Student: Our target is a carboxypeptidase regulatory-like domain-containing protein from Gemmatimonas, possibly just one domain of it: MSATDSSGGSQDYFARIRGTVTRADGASTARAGIGVSCTGSDDQPFGVTADADANGRFEVDLNIPPVFRPLEGPVFACRVLTPYNGLPLVEKTVVIPVGTGTRPVTEVALVIP

The starting nanobody is: QVQLQESGGGLVQAGGSLRLSCAVSGITSSISMLYWYRQAPGKQRELVAIIIGRDNTSYADSAKGRFTISRDNTKNTVYLQMDNLKPEDTAVYYCNAETFFASYWGQGTQVTVSS

The two are predicted to dock like this:
């Protein structure tokens, strides 16, 4: 029947978020916990975590199964957060592009005041 | 289907203690982030405590030194130990769990601290 039957929703999406967490007072952020909470067009958040290294750098790969539907782009909206300095959480919202044969990288910097 | 059920709330005198539990059932994936929120009448919901991964915890200033979040992964349960309770801690307390597949909320448990 239809020649327009899409198979795009059956494939994984790939992305990487990386960045830094730093303190305004210059103190170490080694092993600071980083949370990443993302949503797409279905408004169903999913979450992953990472730890900052000795230099306050972190990286997380996102291998996103097709049950999570992206926003147009295709992109996901992600909260990148750390409880390291207590509440309120230090966080940023970023829009991350995703790929199906590539792994786009989004840079983010968290600064603990 | 995933369900979160808070328990352990109630009426307590100032200076007393309560232990809230949030039992997570029907889940098939690891819980990445666990939160306790509270909402007092006429106020916005506020984050009280968070645990990320195994042991990265943080607390609101109003809760530090009095409240402790913990998790028991063998029971899929998160706890909030609340000590030295004050009337301003009166609120409905909600747990929130995030997994790789979704975020889930409980229905809340009432904590009332009388002076």
């Amino acid at each position: 029947m239809s020649a327009t039957d899409s198979s795009g929703g059956s494939q994984d999406y790939f992305a990487r978020i990386r960045g830094t967490v730093t303190r305004a007072d210059g103190a170490s952020t080694a092993r600071a916990g980083i949370g990443v909470s993302c949503t797409g067009s279905d408004d169903q958040p999913f979450g992953v975590t990472a730890d900052a290294d000795a230099n306050g750098r972190f990286e997380v790969d996102l291998n996103i199964p097709p049950v999570f539907r992206p926003l147009e782009g295709p992109v996901f909206a992600c909260r990148v957060l750390t409880p390291y300095n207590g509440l309120p959480l230090v966080e940023k919202t970023v829009v991350i592009p995703v790929g199906t044969g590539t792994r786009p990288v989004t840079e983010v910097a968290l600064v603990i005041p | 289907q995933v369900q979160l059920q808070e328990s352990g709330g109630g009426l307590v005198q100032a200076g007393g203690s309560l232990r809230l539990s949030c039992a997570v059932s029907g889940i098939t994936s690891s819980i990445s982030m666990l939160y306790w929120y509270r909402q007092a009448p006429g106020k916005q919901r506020e984050l009280v405590a968070i645990i990320i991964g195994r042991d990265n915890t943080s607390y609101a200033d109003s809760a530090k030194g009095r409240f402790t979040i913990s998790r028991d992964n063998t029971k899929n349960t998160v706890y909030l130990q609340m000590d030295n309770l004050k009337p301003e801690d009166t609120a409905v307390y909600y747990c929130n769990a995030e997994t790789f597949f979704a975020s889930y909320w409980g229905q809340g448990t009432q904590v009332t601290v009388s002076s």

How does it sit?

Tutor: Every structure and change in binding here is computed by a model that scores predicted interfaces, not measured. Numbering is sequential along each chain, not by an antibody scheme. CDR3 runs beside the target's Pro45 to Val48, making backbone hydrogen bonds. From CDR1, Met33 rests on the target's Gly35 and Ser37, while CDR2 and framework Leu47 meet the target loop from Pro83 to Leu89.

Student: The first step puts glycine in place of Tyr35 in CDR1. What happens?

Tutor: It is inferior by the score, so the starting design stays. Tyr35 only grazes the target's Arg79 and Leu81, yet without it the model cannot place the binder confidently. The ring may support the nanobody's own binding surface.

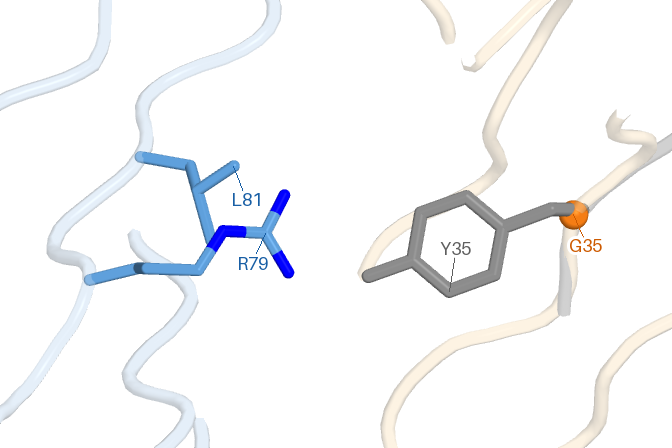
Glycine in place of Tyr35 near the target's Arg79 and Leu81, with the old side chain gray, the new residue orange and the target blue. Throughout, dashed lines are the polar contacts of just the one model drawn; the discussion ignores those that don't recur across predictions.

Student: And glycine in place of Ala102 in CDR3?

Tutor: Far superior by the score, and it becomes the best design so far. Ala102 makes a backbone hydrogen bond with the target's Pro45, whereas glycine just brushes Pro45, Phe46 and Phe68. The binder's Ser58 gains packing on the target's Leu87, and its Phe101 loses packing on Phe68. These contacts hardly explain the gain; perhaps glycine lets the loop bend more comfortably.

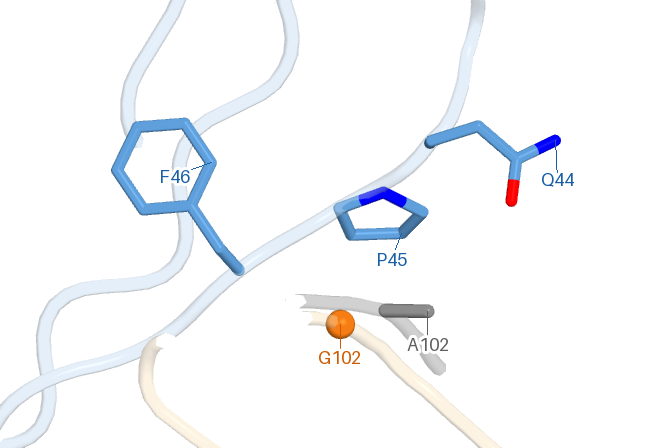
Glycine in place of Ala102, beside the target's Gln44, Pro45 and Phe46.

Student: What about tyrosine in place of that Gly102?

Tutor: By the score it is far inferior, so glycine stays. The ring only skims the target's Gln44 and Pro45. The binder's Ser103 loses a backbone hydrogen bond to Pro45, and its Met33 loses packing on Ser37. With alanine also behind glycine, this position seems to prefer no side chain.

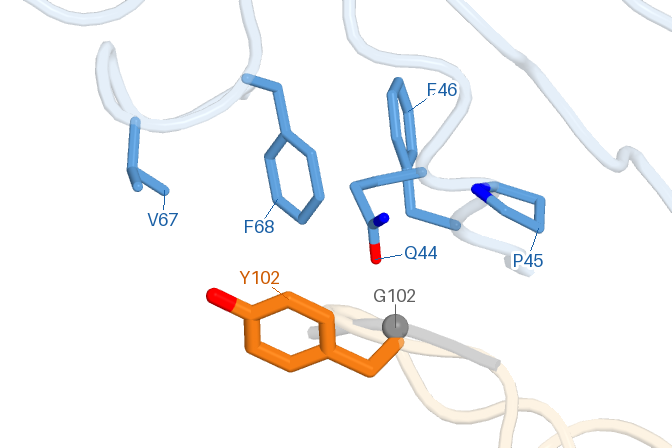
Tyrosine in place of Gly102, with the target's Gln44, Pro45, Phe46 and Phe68.

Student: Arginine in place of Met33?

Tutor: That is far inferior by the score and is dropped. Methionine lies against the target's Gly35, Ser37 and Gly47; with arginine, no reliable pose emerges. This patch of small residues probably welcomes a flexible nonpolar chain but cannot compensate a buried charge.

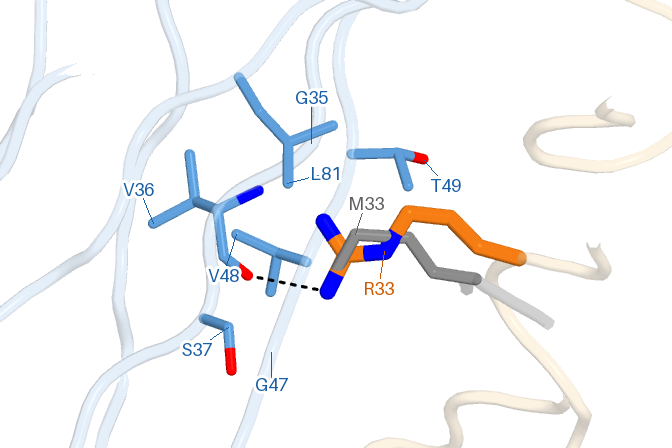
Arginine in place of Met33, facing the target's Gly35, Ser37, Gly47 and Leu81.

Student: How about arginine in place of Gly53 in CDR2?

Tutor: The score rates it superior, and it is carried forward. Glycine scarcely reaches the target's Thr49. Arginine hydrogen-bonds to Thr49's side chain and backbone, packs against Thr49 and Ala50, and forms a salt bridge with Asp51. Nearby binder contacts rearrange, with Asn56 and Ser58 each losing a hydrogen bond, but giving the charge a partner plausibly outweighs that.

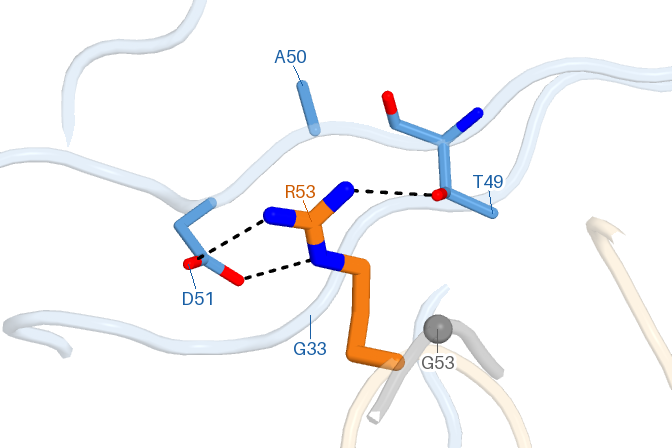
Arginine in place of Gly53, with the target's Thr49, Ala50 and Asp51.

Student: Glutamate in place of Thr57?

Tutor: Inferior by the score; threonine remains. Its backbone hydrogen bond with the target's Asn85 disappears, leaving glutamate in faint contact with Pro83 and Asn85. Threonine's branched side chain may help keep the backbone extended for that pairing.

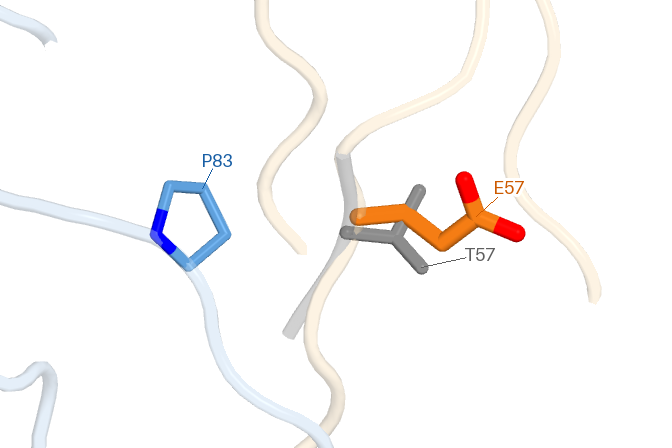
Glutamate in place of Thr57, near the target's Pro83.

Student: Tyrosine in place of Phe101?

Tutor: The score is essentially unchanged, so Phe101 stays. Phenylalanine lightly touches the target's Pro65 and Phe68. Tyrosine settles against Pro65, and the binder's Phe100 gains contact with the target's Asn63, but the added packing brings no clear predicted benefit.

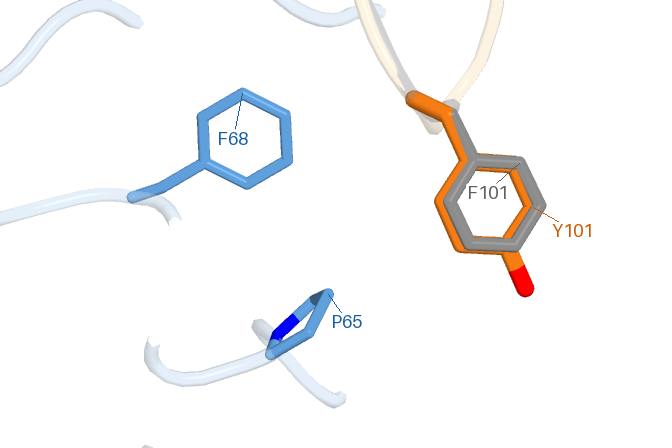
Tyrosine in place of Phe101, with the target's Pro65 and Phe68.

Student: What does arginine in place of Ser58 do?

Tutor: The result is far inferior by the score, and serine is kept. In the best design so far, Ser58 nestles into the target loop, hydrogen-bonding to the backbone of Tyr84, Asn85 and Gly86. Arginine trades these bonds for one to Leu87's backbone, and the binder's Arg53 loses part of its hold on Thr49 and Ala50. The longer chain probably cannot fit where the hydroxyl sits.

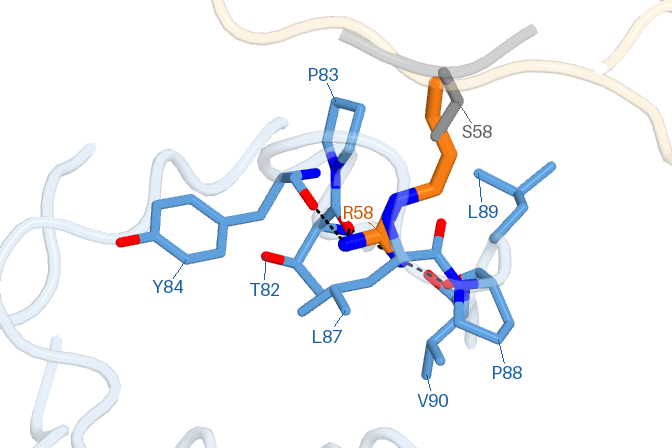
Arginine in place of Ser58, along the target's Pro83, Leu87, Pro88 and Leu89.

Student: And lysine in place of Ser58?

Tutor: Also far inferior by the score, and discarded. No dependable pose is predicted, consistent with another long, charged chain failing to replace serine's close hydrogen bonds.

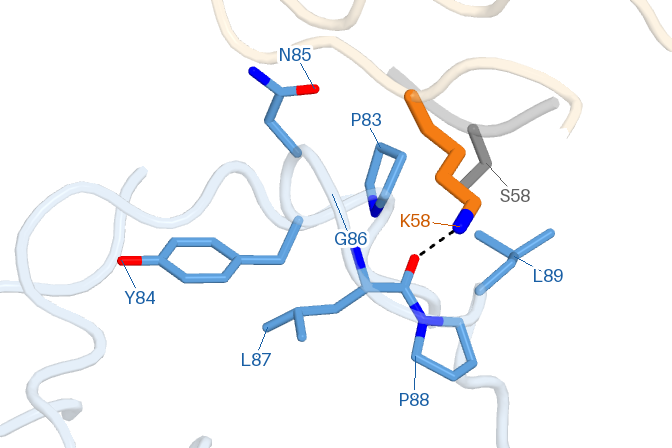
Lysine in place of Ser58, by the target loop from Pro83 to Leu89.

Student: Valine in place of Glu98 in CDR3?

Tutor: The two are about level by the score, so glutamate stays. Glu98 hydrogen-bonds to the target's Ser37 and Gly47's backbone; valine keeps only packing on Phe46. The binder's Tyr59 also loses a backbone bond to the target's Leu87. Perhaps glutamate's bonds only just repay the cost of taking its charge out of water.

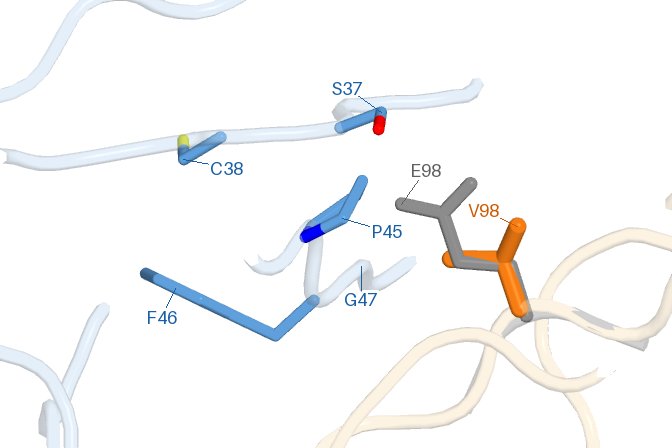
Valine in place of Glu98, with the target's Ser37, Phe46 and Gly47.

Student: What about asparagine in place of both Ile50 and Ser58?

Tutor: Together they are far inferior by the score, and neither is kept. The pose becomes uncertain. The pair removes both isoleucine's nonpolar contact with the target's Pro83 and Leu89 and serine's hydroxyl, so we cannot apportion the loss.

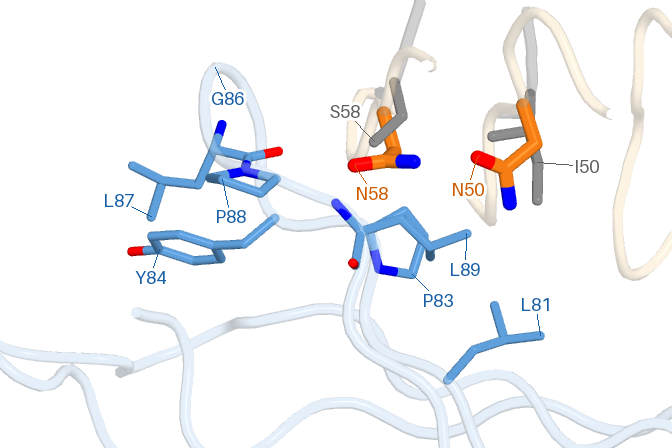
Asparagine in place of Ile50 and Ser58, near the target's Pro83, Gly86 and Leu89.

Student: Tyrosine in place of Ile50, with histidine in place of Thr99?

Tutor: This pair scores as far inferior and is set aside, again without a trustworthy pose. Tyrosine might crowd the target's Pro83 and Leu89, or histidine might disturb Thr99's backbone bond to the target's Gly47. Either substitution, or both, could be responsible.

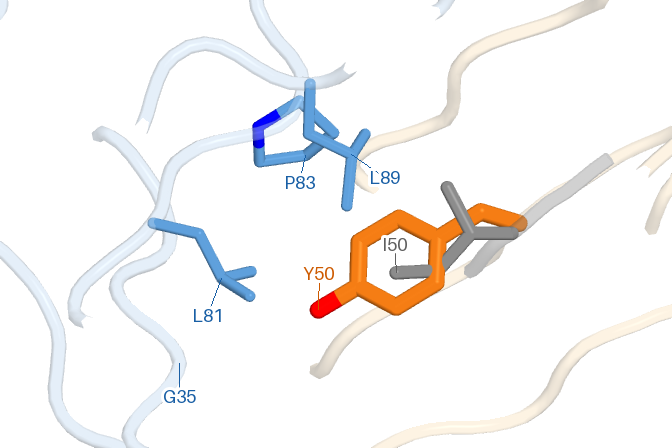
Tyrosine in place of Ile50, with the target's Leu81, Pro83 and Leu89.

Student: Arginine in place of Phe100, with methionine in place of Phe101?

Tutor: Superior by the score, so both join the best design so far. Arg100 retains the backbone hydrogen bond to the target's Gly47, while packing on the target's Pro65 passes from position 100 to Met101. The binder's Met33 loses contact with Gly35. The contacts offer no clear reason for the gain, and neither substitution can be credited alone.

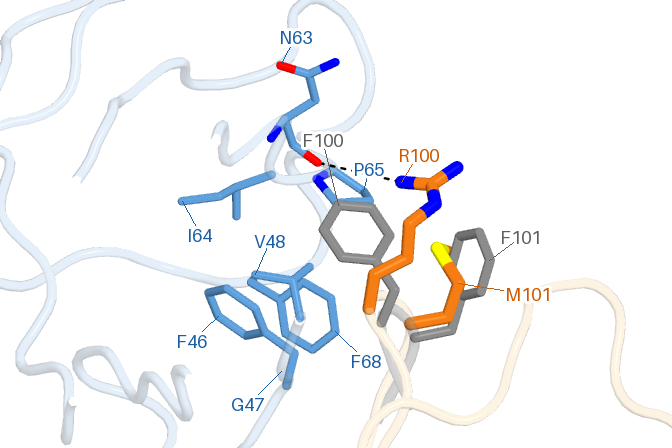
Arginine in place of Phe100 and methionine in place of Phe101, near the target's Gly47, Pro65 and Phe68.

Student: Tryptophan in place of that Met101?

Tutor: It roughly ties by the score, and methionine remains. Both rest on the target's Pro65, suggesting room for a larger side chain but no reward for it.

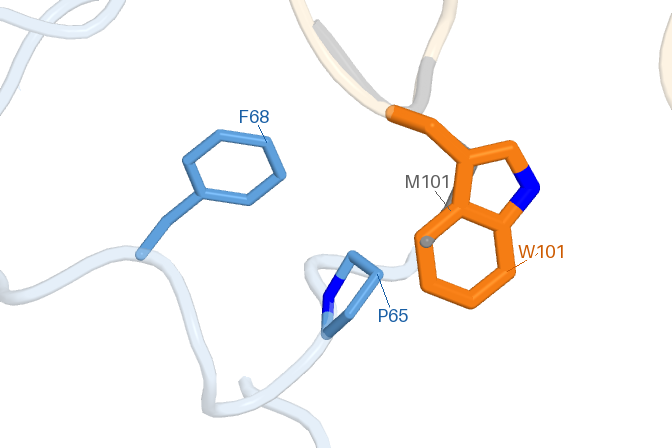
Tryptophan in place of Met101, with the target's Pro65 and Phe68.

Student: Leucine in place of Ser58?

Tutor: By the score that is inferior, so serine stays. Leucine contacts the target's Pro83 and Leu89, but the hydrogen bonds to the loop vanish, and the binder's Met33, Leu47 and Ile52 each lose a contact. An uncharged replacement apparently does not make up for the hydroxyl either.

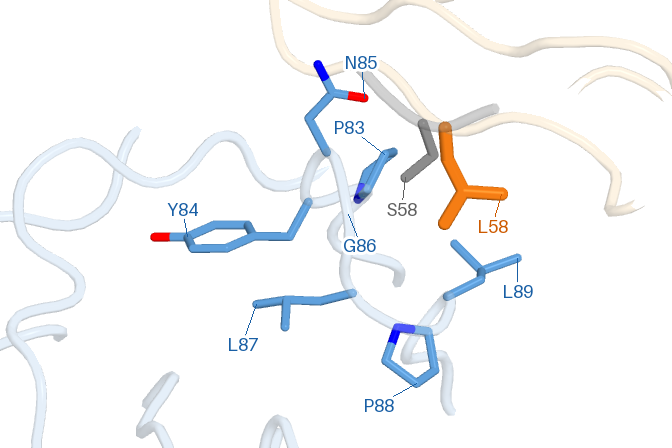
Leucine in place of Ser58, against the target loop from Pro83 to Leu89.

Student: And lysine in place of Ser58, now with Arg100 and Met101 present?

Tutor: It comes out inferior by the score and is not kept. Lysine finds no lasting contact with the target, and packing shifts elsewhere: the binder's Ile52 leaves Ile34, and its Asn56 leaves Pro83. Serine's fit again seems hard to replace.

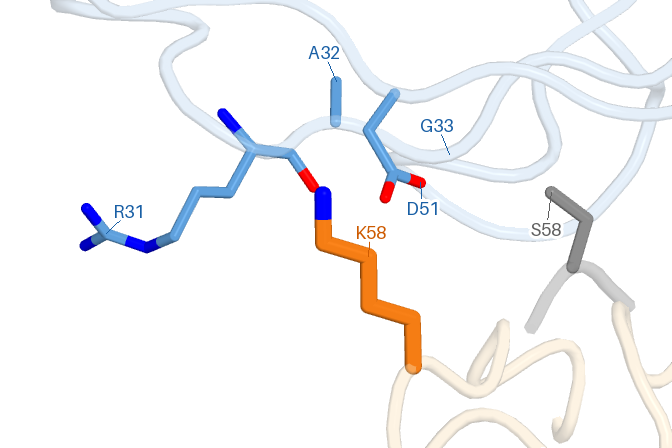
Lysine in place of Ser58, with the old binder laid onto the new pose and the target's Arg31, Ala32, Gly33 and Asp51 drawn.

Student: Which design is best overall?

Tutor: The one carrying Arg53, Arg100, Met101 and Gly102. It is far superior to the start by the score, with a confidently predicted interface: QVQLQESGGGLVQAGGSLRLSCAVSGITSSISMLYWYRQAPGKQRELVAIIIRRDNTSYADSAKGRFTISRDNTKNTVYLQMDNLKPEDTAVYYCNAETRMGSYWGQGTQVTVSS

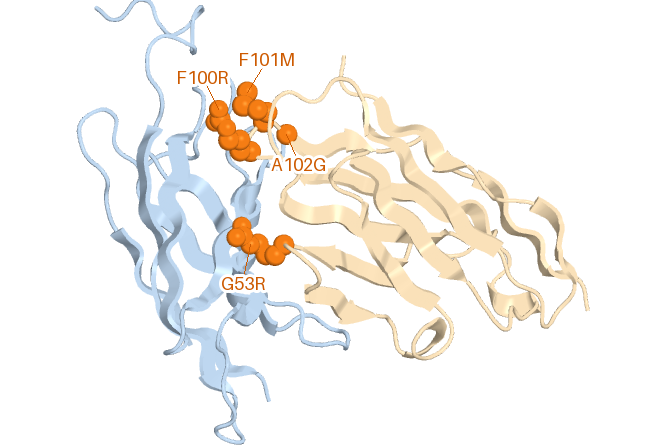
The final complex, with the target pale blue, the binder pale orange and side chains that differ from the start as orange spheres.

Student: So what does this target want from a binder?

Tutor: The predictions favor a small hydroxyl at binder position 58 for the target's Tyr84 to Gly86 backbone, with threonine at 57. They favor arginine at 53, reaching the target's Thr49 and Asp51, and methionine at 33 over its Ser37, Gly47 and Leu81. Nonpolar Ile50 covers the target's Pro83 and Leu89, though it is never changed alone.

In CDR3, they favor backbone pairing with the target's Pro45 and Gly47, glycine at 102, and Arg100 together with Met101. Position 98 tolerates valine, and 101 tolerates large aromatic rings. The substitutions to avoid are larger residues at 58, side chains at 102, arginine at 33, glutamate at 57 and glycine in place of Tyr35.